A phenylalanine on a helix of the neutral endopeptidase from Bradyrhizobium marks the site considered here, with basic side chains close by and an acidic patch farther off. The binder is an antibody Fv, and residues are numbered sequentially along each chain.

Target sequence: MSDPVSTIFEKASVKQGTEMTEAILSIDAFIEGNNQRAPLQIIVFAPERTDQSEYACLVRAPSLLGPDKLIYGIDQEQAKSLAIGFVKRLLKDKRLVDGSGKALKF

Starting design: VH: EVQLVESGGGLVQPGGSLRLSCAASGFSVSSFYSHWVRQAPGKGLEWVGALNYDGYARYNSNLKSRFTISRDTSKNTVYLQMNSLRAEDTAVYYCARIDSSLHSNALPYWGQGTLVTVSS VL: DIQMTQSPSSLSASVGDRVTITCRASESIYFLLSWYQQKPGKAPKLLIYNADDLESGVPSRFSGSGSGTDFTLTISSLQPEDFATYYCKQTNNLFWTFGQGTKVEIK

Co-folded model of the target and the binder:
Amino acid sequence: MSDPVSTIFEKASVKQGTEMTEAILSIDAFIEGNNQRAPLQIIVFAPERTDQSEYACLVRAPSLLGPDKLIYGIDQEQAKSLAIGFVKRLLKDKRLVDGSGKALKF
Amino acid sequence: EVQLVESGGGLVQPGGSLRLSCAASGFSVSSFYSHWVRQAPGKGLEWVGALNYDGYARYNSNLKSRFTISRDTSKNTVYLQMNSLRAEDTAVYYCARIDSSLHSNALPYWGQGTLVTVSS
Amino acid sequence: DIQMTQSPSSLSASVGDRVTITCRASESIYFLLSWYQQKPGKAPKLLIYNADDLESGVPSRFSGSGSGTDFTLTISSLQPEDFATYYCKQTNNLFWTFGQGTKVEIK
């Protein structure tokens, strides 16, 4: 039986409630450890303005964070850089694999 | 080599104004995020605000009505304009810069600081 | 604003001692915390970012740990050049705050 395909996407559209929102990172994979695989979903949404002087990327990673987390920057590029760095840090010590058990590098 | 050099500190009376400069070399101020951090004598560090490469600024909420951060890209210099100065504004003022490669708001680059004294 | 409370405010230690400094945030900041060393008359120096990542050129006797609200800076074997004041800084939001500082003095 084949496992679901696990993928890492950049710049994708993801439905959020009734609204389409652009994702800048999408990970659908597994964390492997202790002879088990746990499903992992991470989405980083494109920066959205919260007021005239700041932007935020929403990070969704239910199994690692629970509630969504806003990562703030003073412009779009900073918000994106910090949000991606946040995800890299969340995954720092984790073994990430696809559905077939092949290691994924992020 | 990244360098930041603050200047413009000095003695000023309460209610006065002062403009600090942060001259940058080894990078363009239009390409990196510049920060101001201050330290009152014998006290800890306090973030003042930041200016991004697009010219947007963000301030410590207690200071935003009196302080303005700006830049002159032709001089590769960031400024801190301080108005309506009070005794509690007496501090060493540092400029600092992030390193985007860290994917963090940590500050690896700092100037030497310039002292502002507001005497009543 | 997110309050950062360091403890202790000062400590005395001998060369070779293990030194532990704590920093507590008033709400979760995940791992969005950095540690700085400052000597008198000098600008702060970055030691650790993202709670546990060692900055380039910083000796390996320095380490950081923690996430959420409780963070620790450890110096495994204190050296003469480590007598300084240490600050934590949170960057969970755009309104950065520092801890009050911990002064490490020679015993």

That phenylalanine, Phe86, meets the first light-chain loop, while the second faces the target's Arg89 and Lys92. The heavy chain covers the target's Ile74, Asp75 and the helix that follows them. All structures are computed, and each change in binding is a model's judgment of the predicted interface, not a measurement. Each trial is compared with the parent, the best design up to that point.

## Trial 1: heavy-chain Y53K

Heavy-chain Tyr53 rests against the target's Asp75 and Glu77. Replacing it with lysine is predicted to be beneficial, and Y53K is carried forward.

The lysine lies against Ile74 and Asp75, and the antibody shifts: heavy-chain Tyr33 trades its hydrogen bond with Asp75 for one with the target's Glu54, and heavy-chain Asn52 bonds to the backbone of target Ser53. A positive charge probably suits this acidic patch, although the lysine forms no salt bridge in this structure.

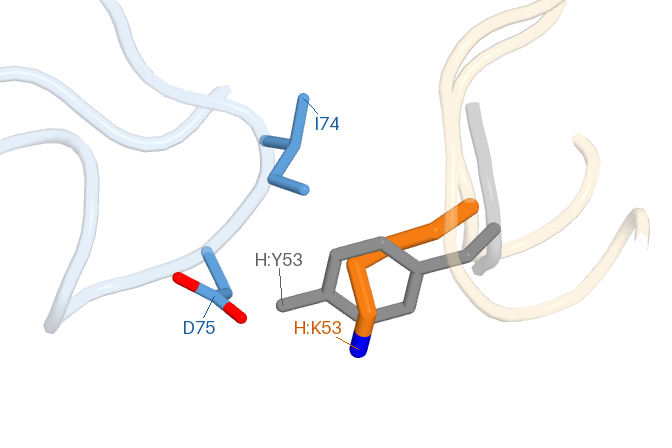
Heavy-chain Y53K beside target Ile74 and Asp75, with the old binder laid onto the new pose, the old side chain gray, the new one orange and target residues blue. These views use one predicted model apiece and draw its polar contacts as dashes; some don't hold up in repeat predictions, and the text doesn't count them.

## Trial 2: heavy-chain N105L

In the parent, heavy-chain Asn105 only grazes the target's Tyr72 and Leu82. The mutation to leucine is predicted to be neutral, so the parent stays. The leucine settles against Leu82, and heavy-chain Leu102 reaches target Glu77, but the added packing apparently brings little net gain.

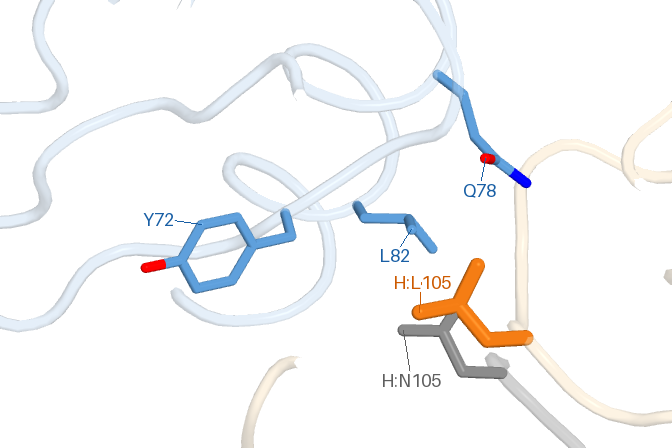
Heavy-chain N105L with target Tyr72, Gln78 and Leu82.

## Trial 3: light-chain Y30L

Leucine replaces light-chain Tyr30, which lies against the target's Leu65, Lys69 and Phe86. The variant is predicted to bind far worse. The model cannot place it reliably, so its contacts are unknown. A plausible reading is that this patch needs a broad aromatic ring, for which a shorter, branched side chain is a poor substitute.

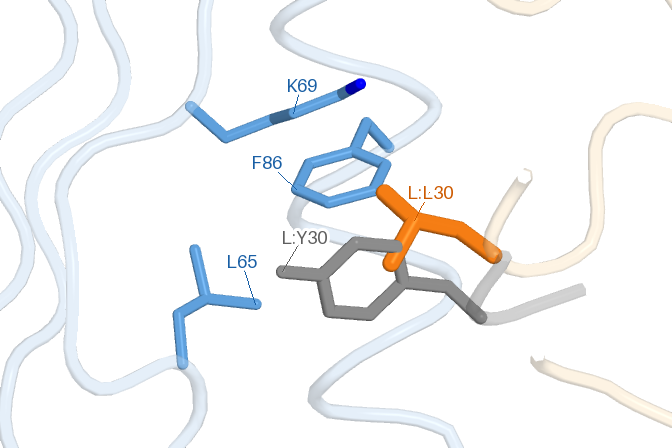
Light-chain Y30L with target Leu65, Lys69 and Phe86.

## Trial 4: light-chain F31P and D52E

Light-chain Phe31, which touches the target's Phe86 and Arg89, becomes proline, while light-chain Asp52, salt-bridged to Arg89, becomes glutamate. By the model, this variant is much less likely to bind, and no dependable pose emerges. Proline removes a ring and constrains the backbone, and glutamate may misplace the charge; either could be responsible.

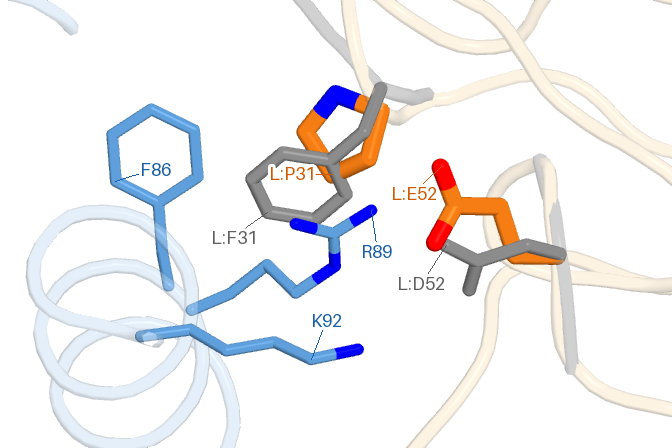
Light-chain F31P and D52E, laid onto the parent's pose, with target Phe86, Arg89 and Lys92.

## Trial 5: heavy-chain Y33E and light-chain L94S

Heavy-chain Tyr33 hydrogen-bonds to the target's Glu54 and Gly73 backbone and leans on Ile74. Light-chain Leu94 touches target Glu54 and Tyr72. Changing them to glutamate and serine, respectively, gives a poorer predicted binder.

The glutamate keeps only the Ile74 contact, which heavy-chain Lys53 loses. The serine retains the leucine's partners and adds a hydrogen bond to Glu54. Losing the tyrosine's bonds and bringing an acid to an acidic surface may be the cost, but neither mutation is tested alone.

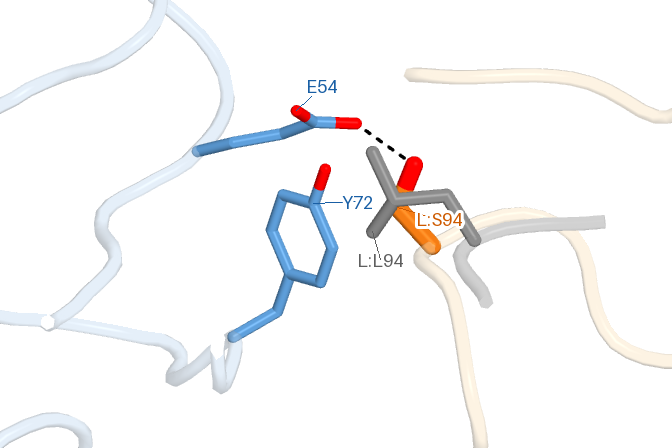
Light-chain L94S with target Glu54 and Tyr72.

## Trial 6: light-chain L32K

Light-chain Leu32 makes glancing contact with the target's Lys69 and Phe86. Lysine in its place is predicted to be strongly deleterious. It merely brushes target Ile71 and Phe86, so the contacts alone do not explain the loss. A charge may be costly among these nonpolar groups and so near Lys69.

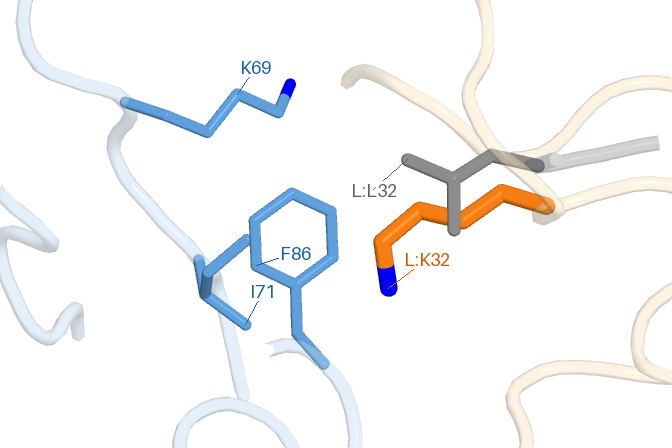
Light-chain L32K with target Lys69, Ile71 and Phe86.

## Trial 7: light-chain Y30Q and D52Q

Glutamine replaces both light-chain Tyr30, on the target's Leu65, Lys69 and Phe86, and light-chain Asp52, paired with target Arg89. The result is a much poorer predicted binder, with a placement too uncertain to interpret. Loss of the ring would fit the result of Y30L, but loss of the negative charge may also contribute.

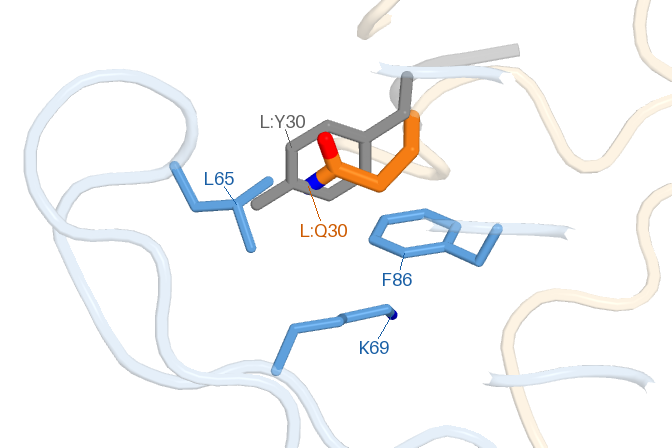
Light-chain Y30Q with target Leu65, Lys69 and Phe86.

## Trial 8: heavy-chain N52E

Heavy-chain Asn52 hydrogen-bonds to the backbone of target Ser53. With glutamate here, the antibody is predicted to bind far worse, and the model finds no trustworthy arrangement. The longer, negative side chain may be repelled by the target's Glu54 and Asp75.

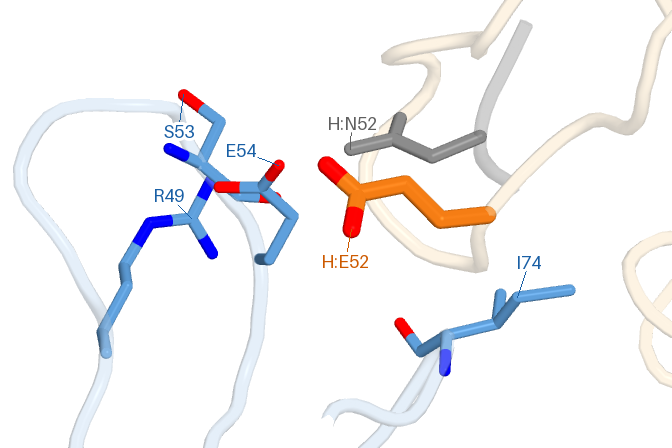
Heavy-chain N52E with target Arg49, Ser53, Glu54 and Ile74.

## Trial 9: light-chain N92Y

Light-chain Asn92 holds the target's Lys69 through backbone and side-chain hydrogen bonds. Tyrosine at this position makes the antibody much less likely to bind, by the model.

The ring lies against target Tyr72, and the bonds to Lys69 disappear. The pose shifts, returning heavy-chain Tyr33 from target Glu54 to Asp75. The new packing seems a poor exchange for a compact polar link to the lysine.

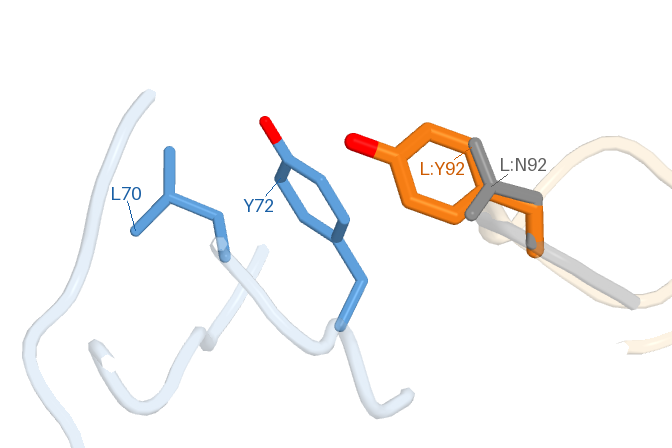
Light-chain N92Y with target Leu70 and Tyr72, the old binder laid onto the new pose.

## Trial 10: light-chain L32F and N92Y

Tyrosine again replaces light-chain Asn92, the partner of target Lys69, while phenylalanine replaces light-chain Leu32, which skims Lys69 and Phe86. The pair is predicted to be deleterious, though less so than N92Y alone.

In a shifted pose, the phenylalanine presses against target Ile71 and Phe86, while the tyrosine scarcely reaches Leu70, Ile71 and Tyr72. Fuller nonpolar packing may partly offset the lost bonds to Lys69, although L32F is not tested by itself.

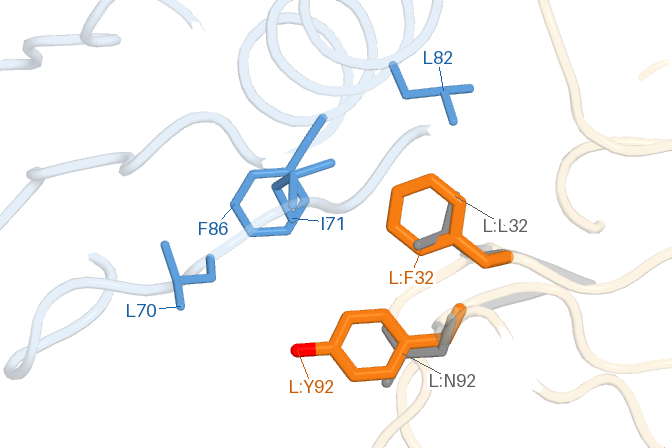
Light-chain N92Y and L32F with target Leu70, Ile71, Leu82 and Phe86, the old binder laid onto the new pose.

## Trial 11: light-chain Y30F and L94V

Light-chain Tyr30, against the target's Leu65, Lys69 and Phe86, loses its hydroxyl, and light-chain Leu94, against target Glu54 and Tyr72, shortens to valine. This variant is predicted to bind far better and becomes the parent, retaining heavy-chain Y53K.

The phenylalanine keeps the tyrosine's partners, and the valine adds target Gly73 and Ile74 to the leucine's. As the pose shifts, heavy-chain Tyr33 leaves Glu54 to bond with target Asp75 and rest on Gln78. The smaller valine may allow a closer fit, and the plain ring may better suit its largely nonpolar patch, but the credit cannot be divided.

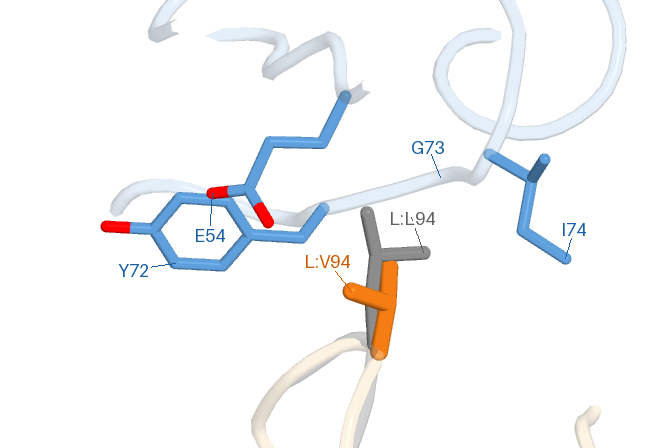
Light-chain L94V with target Glu54, Tyr72, Gly73 and Ile74, the old binder laid onto the new pose.

## Trial 12: heavy-chain Y56R

Heavy-chain Tyr56 has only marginal contact with the target's Ile74. Arginine here yields a poorer predicted binder than the new parent. It hydrogen-bonds to the backbone of target Ser53 and Ile74 but comes close to target Arg49, and light-chain Val94 loses touch with Ile74. Repulsion between the arginines may outweigh the new bonds.

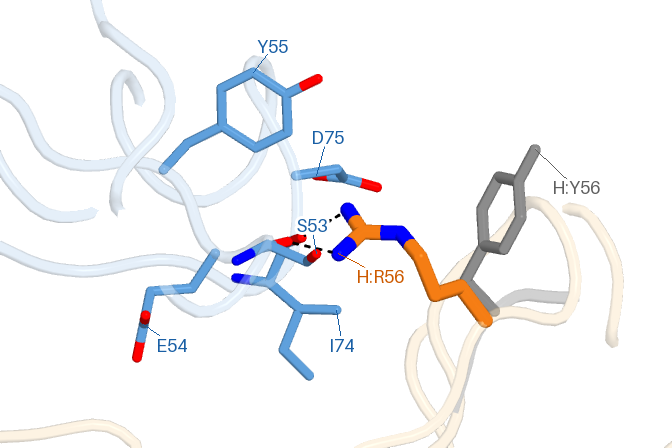
Heavy-chain Y56R with target Ser53, Glu54, Tyr55, Ile74 and Asp75.

## Trial 13: heavy-chain Y33F and S104H

Heavy-chain Tyr33, which covers the target's Ile74, Asp75 and Gln78 and hydrogen-bonds to Asp75, becomes phenylalanine. Heavy-chain Ser104, just within reach of target Leu82, becomes histidine. Together the mutations are predicted to be strongly deleterious.

The phenylalanine retains only Ile74, and the histidine grazes Gln78 and Leu82. The antibody moves, and heavy-chain Asn52 and Lys53 lose packing contacts. The missing hydroxyl is a plausible cause, though the bulkier histidine could also disturb the fit.

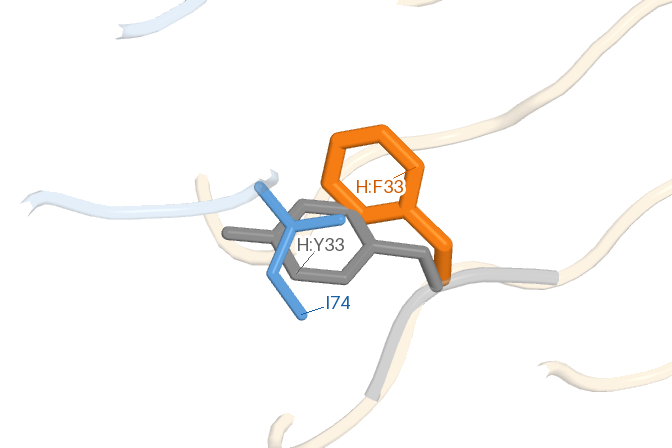
Heavy-chain Y33F with target Ile74, the old binder laid onto the new pose.

## Trial 14: heavy-chain Y56R and light-chain D53E

Arginine again replaces heavy-chain Tyr56, at the edge of target Ile74, while glutamate replaces light-chain Asp53, salt-bridged to target Lys92. By the model, the variant is far less likely to bind.

The arginine makes only faint contacts, and the glutamate pairs with target Arg89 instead of Lys92. Because the loss exceeds that of Y56R alone, the longer acid probably adds a penalty in this setting, perhaps by changing partners.

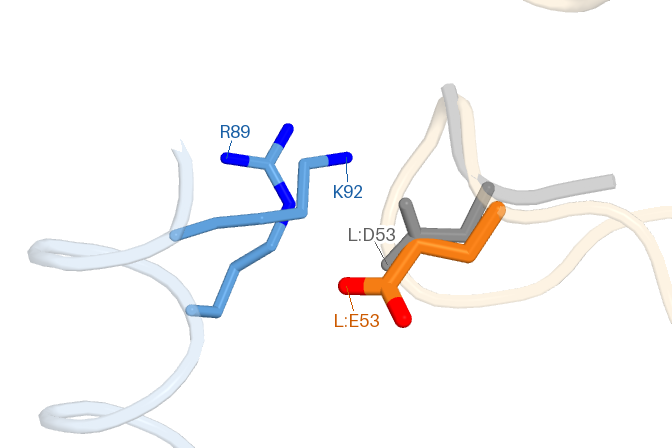
Light-chain D53E with target Arg89 and Lys92.

## Trial 15: heavy-chain H103Y

Heavy-chain His103 lies along the target helix at Ser81, Gly85 and Lys88. With tyrosine instead, the antibody is predicted to bind worse. The new ring touches the same residues, so the contacts offer no explanation; it may simply be too large to sit as well over Gly85.

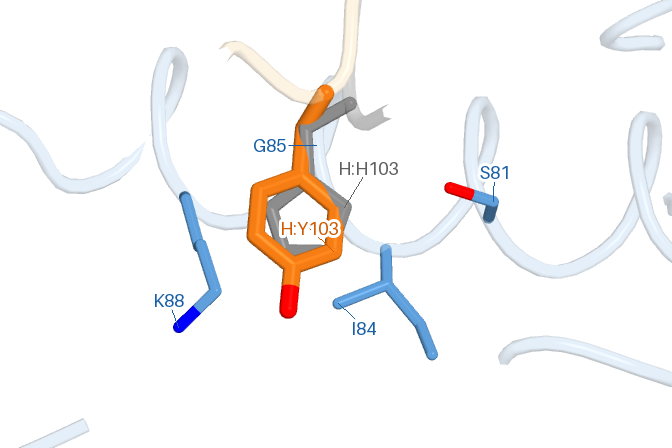
Heavy-chain H103Y with target Ser81, Ile84, Gly85 and Lys88.

## What the target asks of a binder

The best design is that of trial 11, carrying heavy-chain Y53K and light-chain Y30F and L94V. It is a far better predicted binder than the starting design, and its interface is modelled with confidence.

Final design: VH: EVQLVESGGGLVQPGGSLRLSCAASGFSVSSFYSHWVRQAPGKGLEWVGALNKDGYARYNSNLKSRFTISRDTSKNTVYLQMNSLRAEDTAVYYCARIDSSLHSNALPYWGQGTLVTVSS VL: DIQMTQSPSSLSASVGDRVTITCRASESIFFLLSWYQQKPGKAPKLLIYNADDLESGVPSRFSGSGSGTDFTLTISSLQPEDFATYYCKQTNNVFWTFGQGTKVEIK

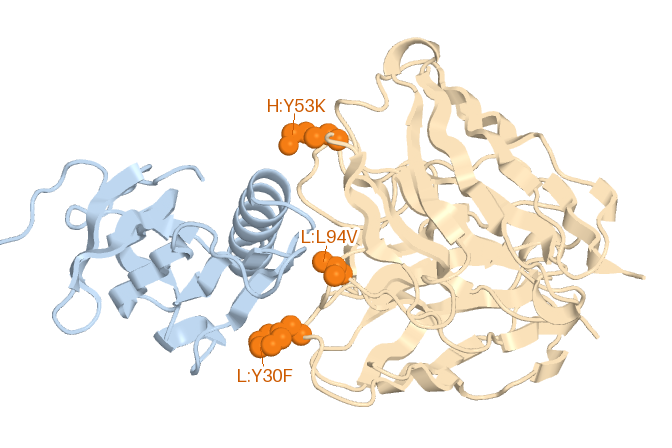
The final complex, with the target pale blue, the binder pale orange and side chains that differ from the start as orange spheres.

Around target Phe86, the predictions favor nonpolar packing: an aromatic ring at light-chain position 30, probably another at 31, and a hydrophobic residue rather than lysine at 32. They also favor light-chain Asn92 bonded to target Lys69 and, alongside light-chain Phe30, a compact light-chain Val94 against target Tyr72 through Ile74. Light-chain Asp52 and Asp53 meet the charges of target Arg89 and Lys92; variants that lengthen or neutralize one of these acids fare poorly, though each carries another mutation.

At the acidic patch, the predictions favor heavy-chain Tyr33 and Asn52, which hydrogen-bond to target Asp75 in the final design, and heavy-chain Lys53, which there forms a salt bridge with target Glu77. Heavy-chain Arg58, never varied, pairs with target Asp51. The computed results argue against an acid at heavy-chain position 52 and probably 33, arginine at heavy-chain position 56 near target Arg49, and tyrosine in place of heavy-chain His103 or light-chain Asn92.